The target was a DUF6894 family protein from Sphingomonas, or possibly one domain of it.

Target sequence: MAIFFTHIMTANGLIADPEGQHFPTLEDACAATEVSARHLVADAIRNGENRVTLEFQIEDKFGVRLAILPVDAKITGGNCIPTK

The site combined a helical face (A32, T33, V35, S36, H39, L40, D43), strand residues (T6, I8, Q21, F23, F56) and loop residues (T10, N12 and I15 through G20, including the acidic D17 and E19).

Starting sequence of the 93-residue minibinder: MSVEELSEKELRRLAKKVAKELLKEARKDGMSREEAKVHARHKFRGLLHPDNLKRIAKNPKNSPEIRAMARVLLKNPEKKEKIIEEIFREVLQ

Predicted complex (target, then binder):
């Protein structure tokens, strides 16, 4: 069991994780982040966004970068294109 | 004009309400209990970003209480961090 700090870099700046969360392994922390990222993207799309860009940054308690999860999700043609 | 200062007790109550709604929404989306906690932590921290607090405070669809909470948290970063710590421990752990 180790503590991991998962920060989120967005277009509007960094959303820091001041408290962290315990997982058995880095792999477990990454897996949980992946699930959350997919739901965050889905929610943004449902709310009318056509593109979501985020980067989750997983660190240890010393601030050492252990992993990142880059997210760049887009729907093509979220609006109708009239044809003749 | 909103009341400029909510009591610390009211801030905690409103923050818990928001966190519980985020958790409920995540479970409705099909996440497991543990997945929903991680997700709700991410969303809760995101909602408390200053840009989002400004949007919350200005949105007339939000209740006066929620708008007042957003204004207090914008003005008081130390209270915000204390609330995040408490909600993570008590609701989202």

The binder met this site mainly through helix 2, with further contacts from helices 1 and 5 and from loops. Each trial altered the best design so far, called the parent sequence. All structures and binding effects were computational predictions, not experimental measurements.

## Trial 1: H49M and D51G

On this prediction, H49M with D51G would make binding stronger. Binder loop residue 49 exchanged a hydrogen bond to the target N12 backbone for contact with target I15, a plausible partner for a flexible, nonpolar methionine. In helix 3, D51G removed a faint contact with target N12. Their contributions were not separated, and both changes were kept.

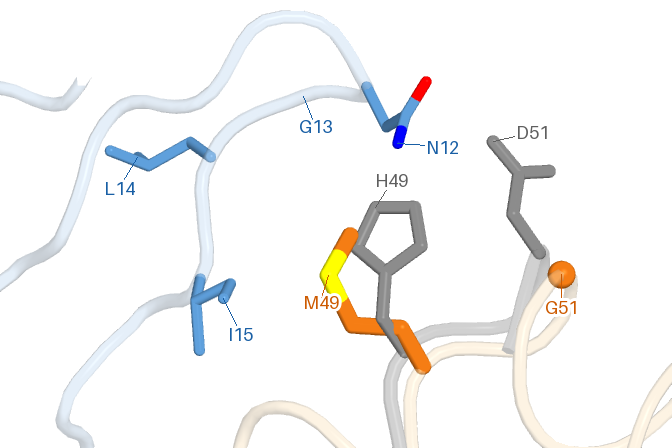
H49M and D51G near target N12, G13, L14 and I15, with old side chains in gray, new ones in orange and target residues in blue. Dashes in these pictures mark polar contacts in a single prediction; the text counts only contacts that most of the models share.

## Trial 2: R45K and M49Q

R45K with M49Q weakened predicted affinity. In the parent sequence, R45 of helix 2 formed a salt bridge with target D17 and a hydrogen bond to the target T6 backbone, while binder M49 lay against target I15. The variant could not be placed on the target with confidence, so its contacts offered no explanation. Both changes were discarded.

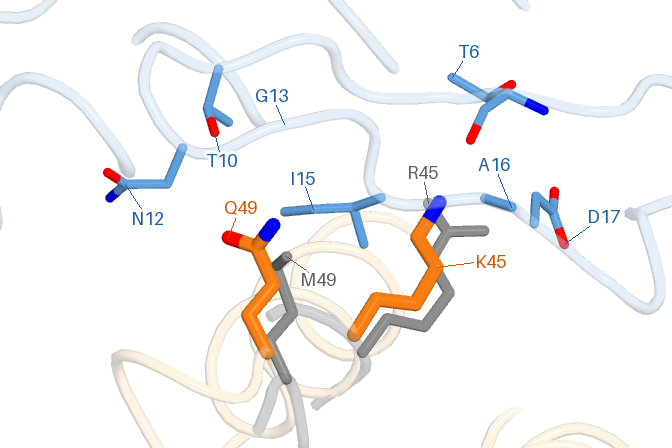
R45K and M49Q, shown with target T6, T10, N12, I15 and D17.

## Trial 3: N52H and I84K

The computed verdict on N52H with I84K was improved binding. Binder position 52, in helix 3, made no lasting target contact before or after. In helix 5, lysine formed a salt bridge with target E19 where isoleucine had made no steady contact. Binder R45 also paired with E19, losing its bond to the target T6 backbone. Better charge matching at the acidic loop may have helped, although neither change was tested alone. Both entered the parent sequence.

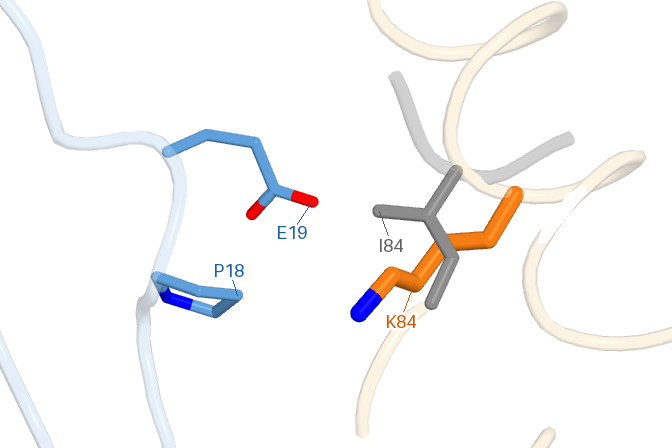
I84K beside target P18 and E19.

## Trial 4: E5K, A40S, R45A and G46V

With E5K, A40S, R45A and G46V, the modelled affinity rose. Binder positions 5 (loop) and 40 (helix 2) stayed out of steady contact. R45A gave up salt bridges with target D17 and E19, leaving a light touch on target I15, while the neighboring valine grazed target I8 as well as I15.

Elsewhere, binder R41 took over the salt bridge with D17, and binder H42 gained packing against target T33 and S36. Binder K84 lost its pairing with E19, and binder D29 its contact with target H39. Removing the long arginine may have let helix 2 settle differently, but no single change could be credited. All four were kept.

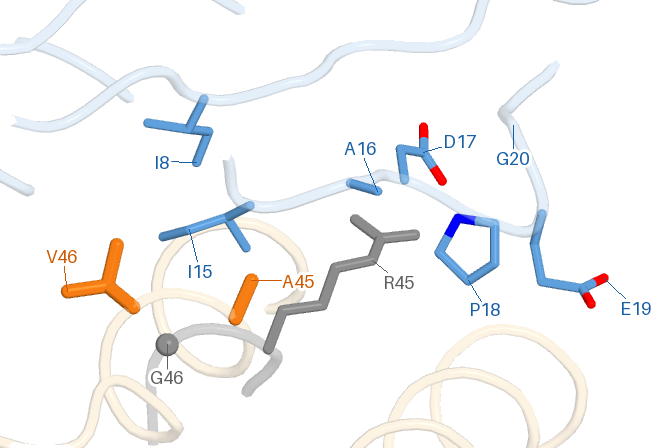
R45A and G46V near target I8, I15, D17 and E19.

## Trial 5: P64K

P64K was classified by the prediction as affinity-neutral. Neither proline nor lysine at this helix 4 position made steady target contact, consistent with the lack of effect. The parent sequence was retained.

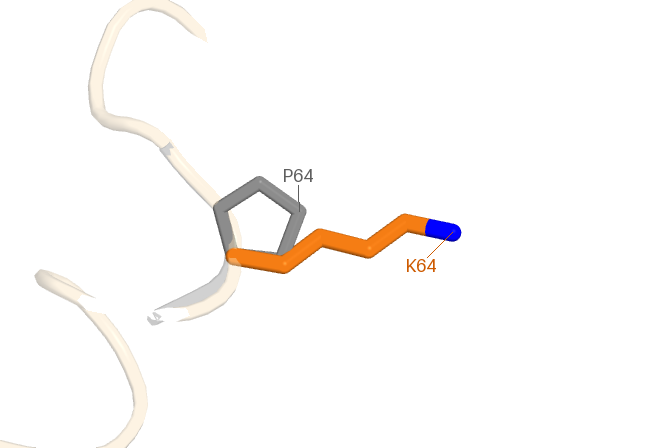
P64K, with no target residue close enough to draw.

## Trial 6: D29N and V38I

For the variant carrying D29N and V38I, predicted affinity decreased relative to the parent sequence. Binder D29, in helix 1, had paired with target R46 while lying near the like-charged target D43; asparagine made no stable contact. In helix 2, V38 had rested against target F23 and A32, whereas isoleucine only brushed target N12 and E49.

Binder R41, H42 and K84 also lost packing against target Q21, T33 and P18, respectively. This suggested that the binder had shifted on the target. Neither change was kept.

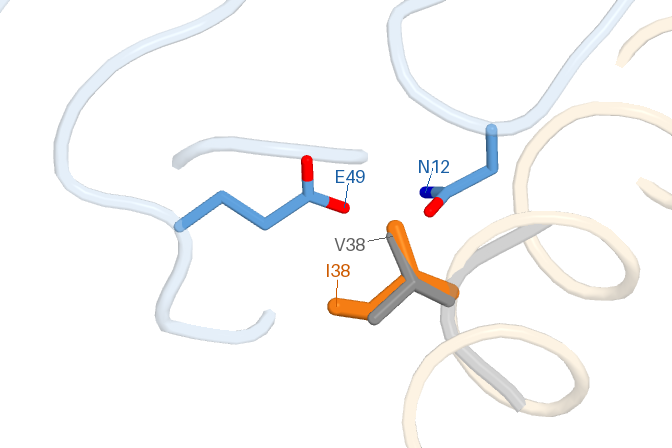
V38I near target N12 and E49, with the old binder laid onto the new pose.

## Trial 7: D29T and K37Y

On this prediction, D29T with K37Y would make binding essentially no different. Threonine only skimmed target H39 and gave up both the attraction to target R46 and the repulsion from target D43, effects that may have offset each other. At position 37 of helix 2, tyrosine was as marginal a partner for target Q21 as lysine had been. The parent sequence stood.

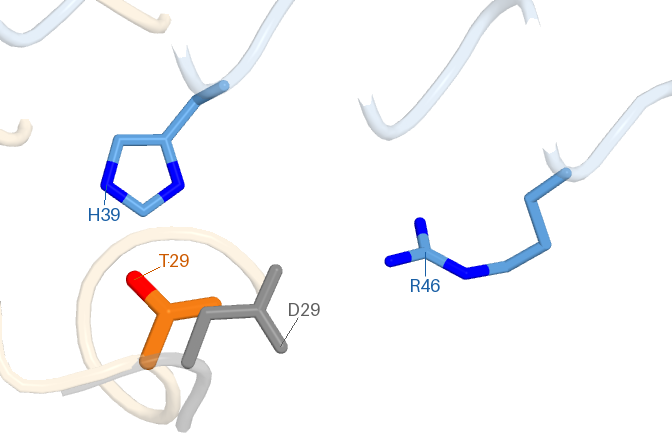
D29T near target H39 and R46.

## Trial 8: L47N

L47N improved predicted affinity. Neither side chain at this helix 2 position held a steady contact with the target, so the contacts did not explain the gain. The change was carried forward.

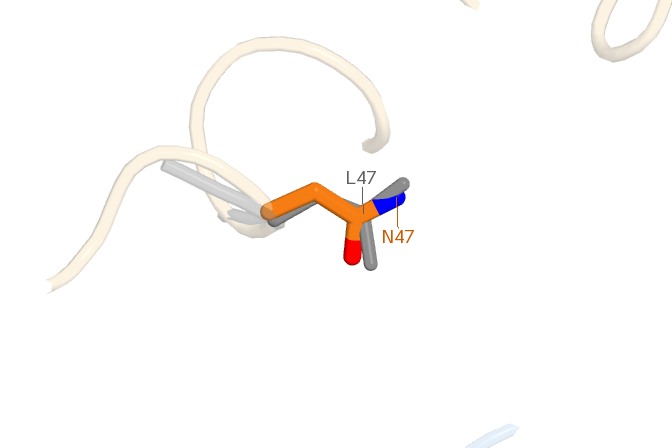
L47N, with no target residue near enough to be shown.

## Trial 9: V38I

The computed verdict on V38I alone was reduced binding. Isoleucine preserved the contacts with target F23 and A32 and added a backbone hydrogen bond with target Q21. However, binder R41 lost its packing against Q21, and binder E85 no longer lay close to target E19. The nonpolar patch probably suited the smaller valine, with the extra carbon disturbing nearby contacts. V38 was retained.

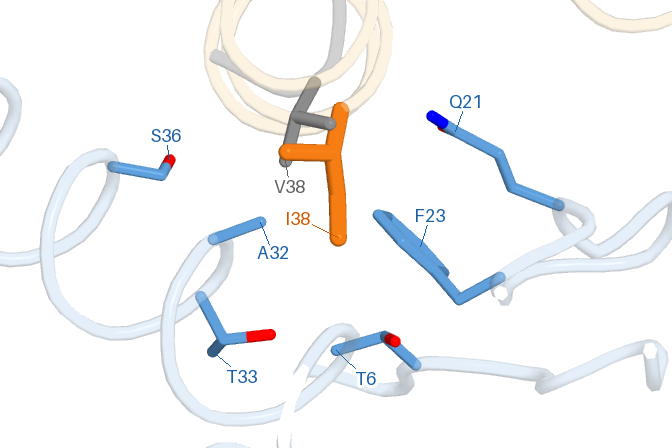
V38I among target Q21, F23, A32, T33 and S36.

## Trial 10: E85D

With E85D, the modelled affinity fell. Glutamate in helix 5 had lain against target P18 and E19, despite sharing the charge of E19. The shorter aspartate scarcely reached P18, and binder F88 lost contact with that proline, although binder M49 gained one with target T10. The packing provided by the longer side chain apparently outweighed its charge penalty. The change was discarded.

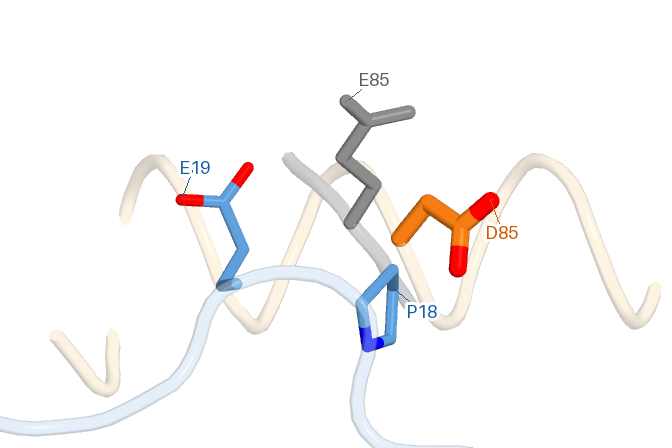
E85D beside target P18 and E19.

## Trial 11: D29N

D29N alone was classified as affinity-neutral in the prediction. In this parent sequence, aspartate only grazed target H39 and R46, and asparagine kept the faint H39 contact. The charge thus seemed dispensable, which pointed to V38I as the likelier cause of the loss in trial 6. D29N was not adopted.

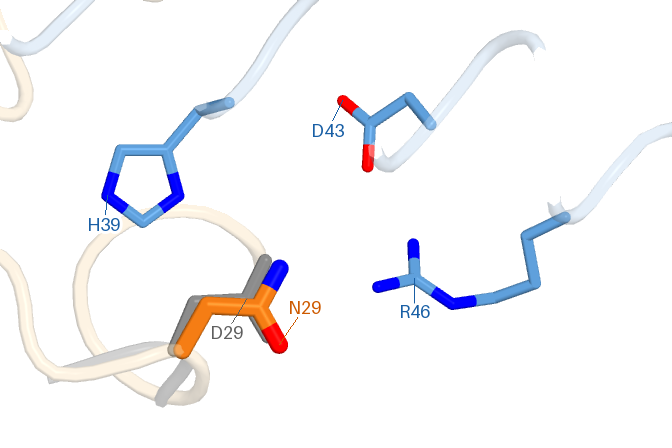
D29N near target H39, D43 and R46.

## Trial 12: R41E

For variant R41E, predicted affinity decreased sharply relative to the parent sequence. From helix 2, arginine had formed a salt bridge with target D17 and a hydrogen bond to the target G20 backbone. Glutamate kept the packing against target Q21 but lost both polar interactions and placed a negative charge beside D17. Turning attraction into repulsion probably accounted for much of the loss. R41 was retained.

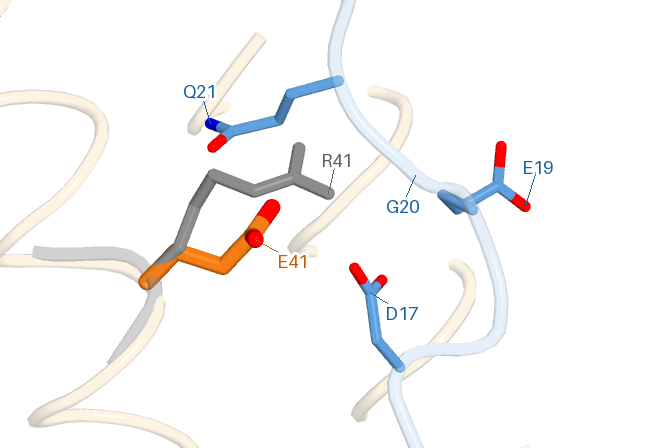
R41E with target D17, E19, G20 and Q21.

## Trial 13: E35Y and H39S

On this prediction, E35Y with H39S would make binding much weaker. Both positions lay in helix 2, facing the target's helical surface. Tyrosine kept the contact with target V35 and added target A32. Binder H39 had hydrogen-bonded to the side chain and backbone of target S36 and nestled against target H39 and L40; serine kept only packing with S36. The lost histidine interactions were the likelier cause, although the changes were not separated. Both were discarded.

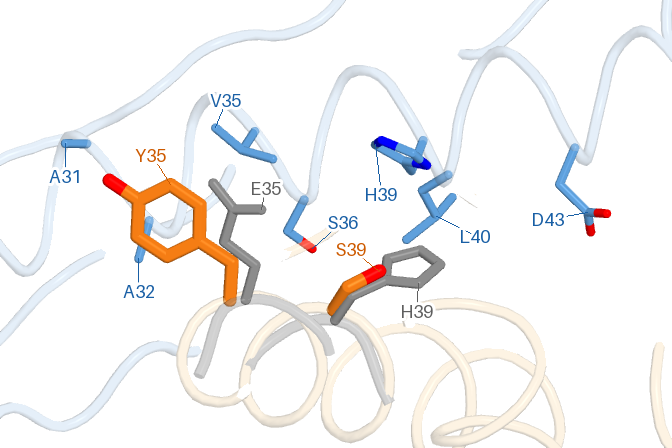
E35Y and H39S facing target A32, V35, S36, H39 and L40.

## Trial 14: M49H

M49H, which restored the starting residue, weakened predicted affinity. Histidine maintained the loop's contacts with target N12 and I15 and added a hydrogen bond to target T10, so no missing contact explained the result. Methionine may simply have conformed better to this surface, supporting a role for H49M in trial 1. M49 was retained.

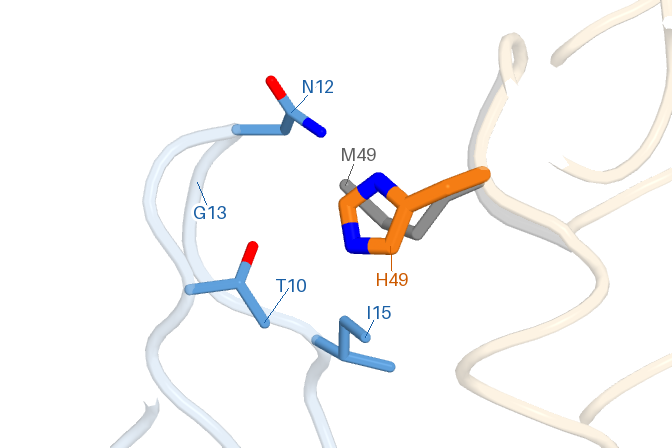
M49H near target T10, N12, G13 and I15.

## Trial 15: M49Y

The computed verdict on M49Y was reduced binding. Tyrosine also contacted target N12 and I15, and it formed a hydrogen bond to the target G13 backbone. As with histidine, an added bond brought no net benefit, suggesting that a flexible, nonpolar chain suited the position better than a rigid, polar ring. The parent sequence was unchanged.

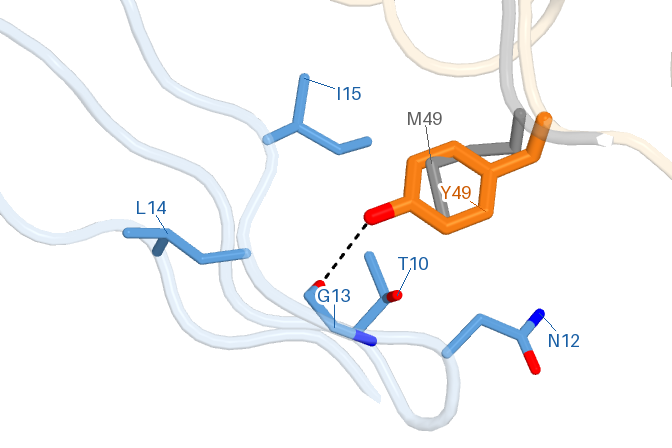
M49Y near target T10, N12, G13, L14 and I15.

## Trial 16: F88L

With F88L, the modelled affinity rose. Phenylalanine in helix 5 had spanned target D17, P18 and E19, whereas leucine touched only P18 and E19. Binder V46 also gained firmer contact with target I15. The smaller nonpolar side chain may have allowed the binder to sit more closely against this loop. The change was carried forward.

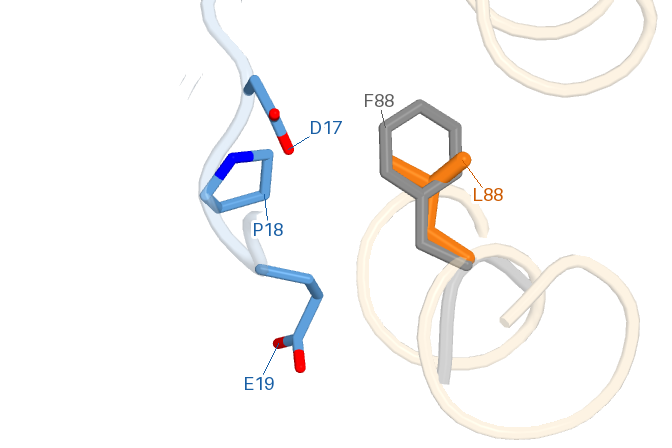
F88L beside target D17, P18 and E19.

## Trial 17: H42N

H42N was classified as strongly affinity-reducing in the prediction. From helix 2, histidine had fitted against target I8, S36 and F56 and hydrogen-bonded to S36. Asparagine preserved that bond and the I8 contact but lost the other packing, while binder E85 and L88 lost their packing against target E19. The ring's shape therefore appeared to matter beyond its hydrogen bond. H42 was retained.

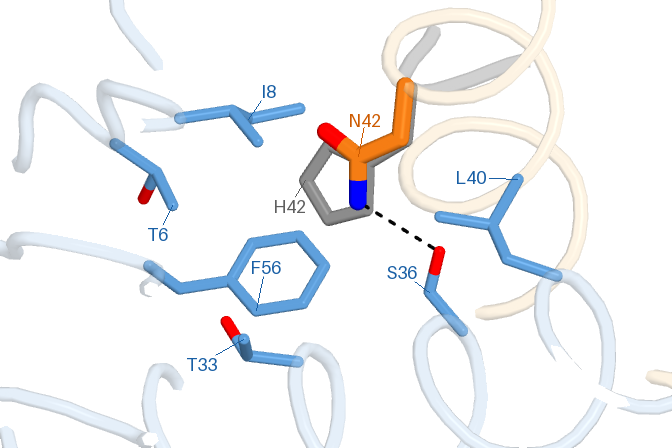
H42N among target T6, I8, T33, S36, L40 and F56.

## Trial 18: M31H and E85Y

For the variant carrying M31H and E85Y, predicted affinity decreased greatly relative to the parent sequence. The binder adopted a different pose. Its loop residue 31 moved from target H39 to target I15 and A16, hydrogen-bonding to the A16 backbone. Its helix 5 residue 85 left target E19 to lie against and hydrogen-bond with target R46. These contacts apparently did not compensate for the original arrangement, and neither change could be singled out. Both were discarded.

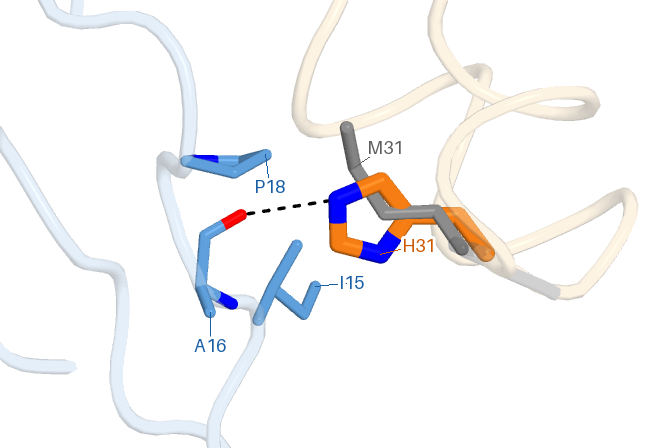
M31H near target I15, A16 and P18, with the old binder laid onto the new pose.

## Final design

The best design came from trial 16 and carried E5K, A40S, R45A, G46V, L47N, H49M, D51G, N52H, I84K and F88L. It was predicted to bind far better than the starting design, with a confidently modelled interface.

Final sequence: MSVEKLSEKELRRLAKKVAKELLKEARKDGMSREEAKVHSRHKFAVNLMPGHLKRIAKNPKNSPEIRAMARVLLKNPEKKEKIKEEILREVLQ

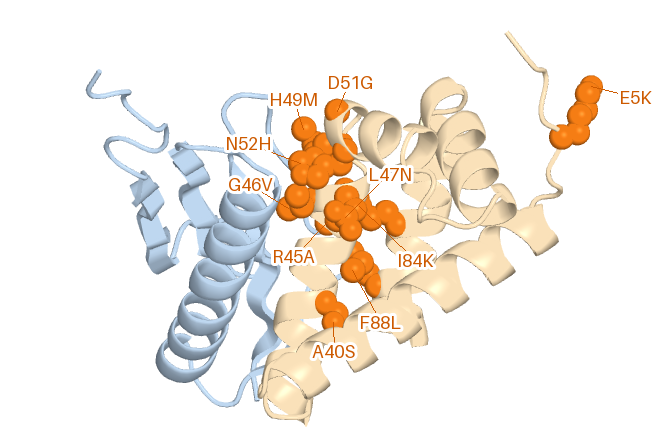
The final complex, with the target in pale blue, the binder in pale orange and side chains that differ from the start as orange spheres.

## What the predictions favored

The predictions favored an interface centered on binder helix 2. It called for a positive R41 facing target D17 and the G20 backbone, a histidine ring at 42 against target I8, S36 and F56, and a compact valine at 38 against target F23 and A32. Histidine at 39, bonded to target S36, also appeared important, although it was replaced only in a pair. Binder M31, E35 and K43 met target H39, V35 and D43, respectively, but were not tested individually.

Along the target loop, the preferred design placed the binder's nonpolar V46 and flexible M49 against I15. In helix 5, leucine was favored over phenylalanine at 88, and glutamate over aspartate at 85, both near target P18 and E19. Binder K84 ended up bonded to the target A16 backbone, and binder R89 paired with target E19. Positions 29, 37 and 64 tolerated the replacements tried.

The predictions argued against a negative charge at binder position 41, extra bulk at 38, a smaller side chain at 42 or 85, polar rings at 49, and the pairs E35Y with H39S and M31H with E85Y. Overall, they favored close fit and a positive charge at target D17 over additional hydrogen bonds.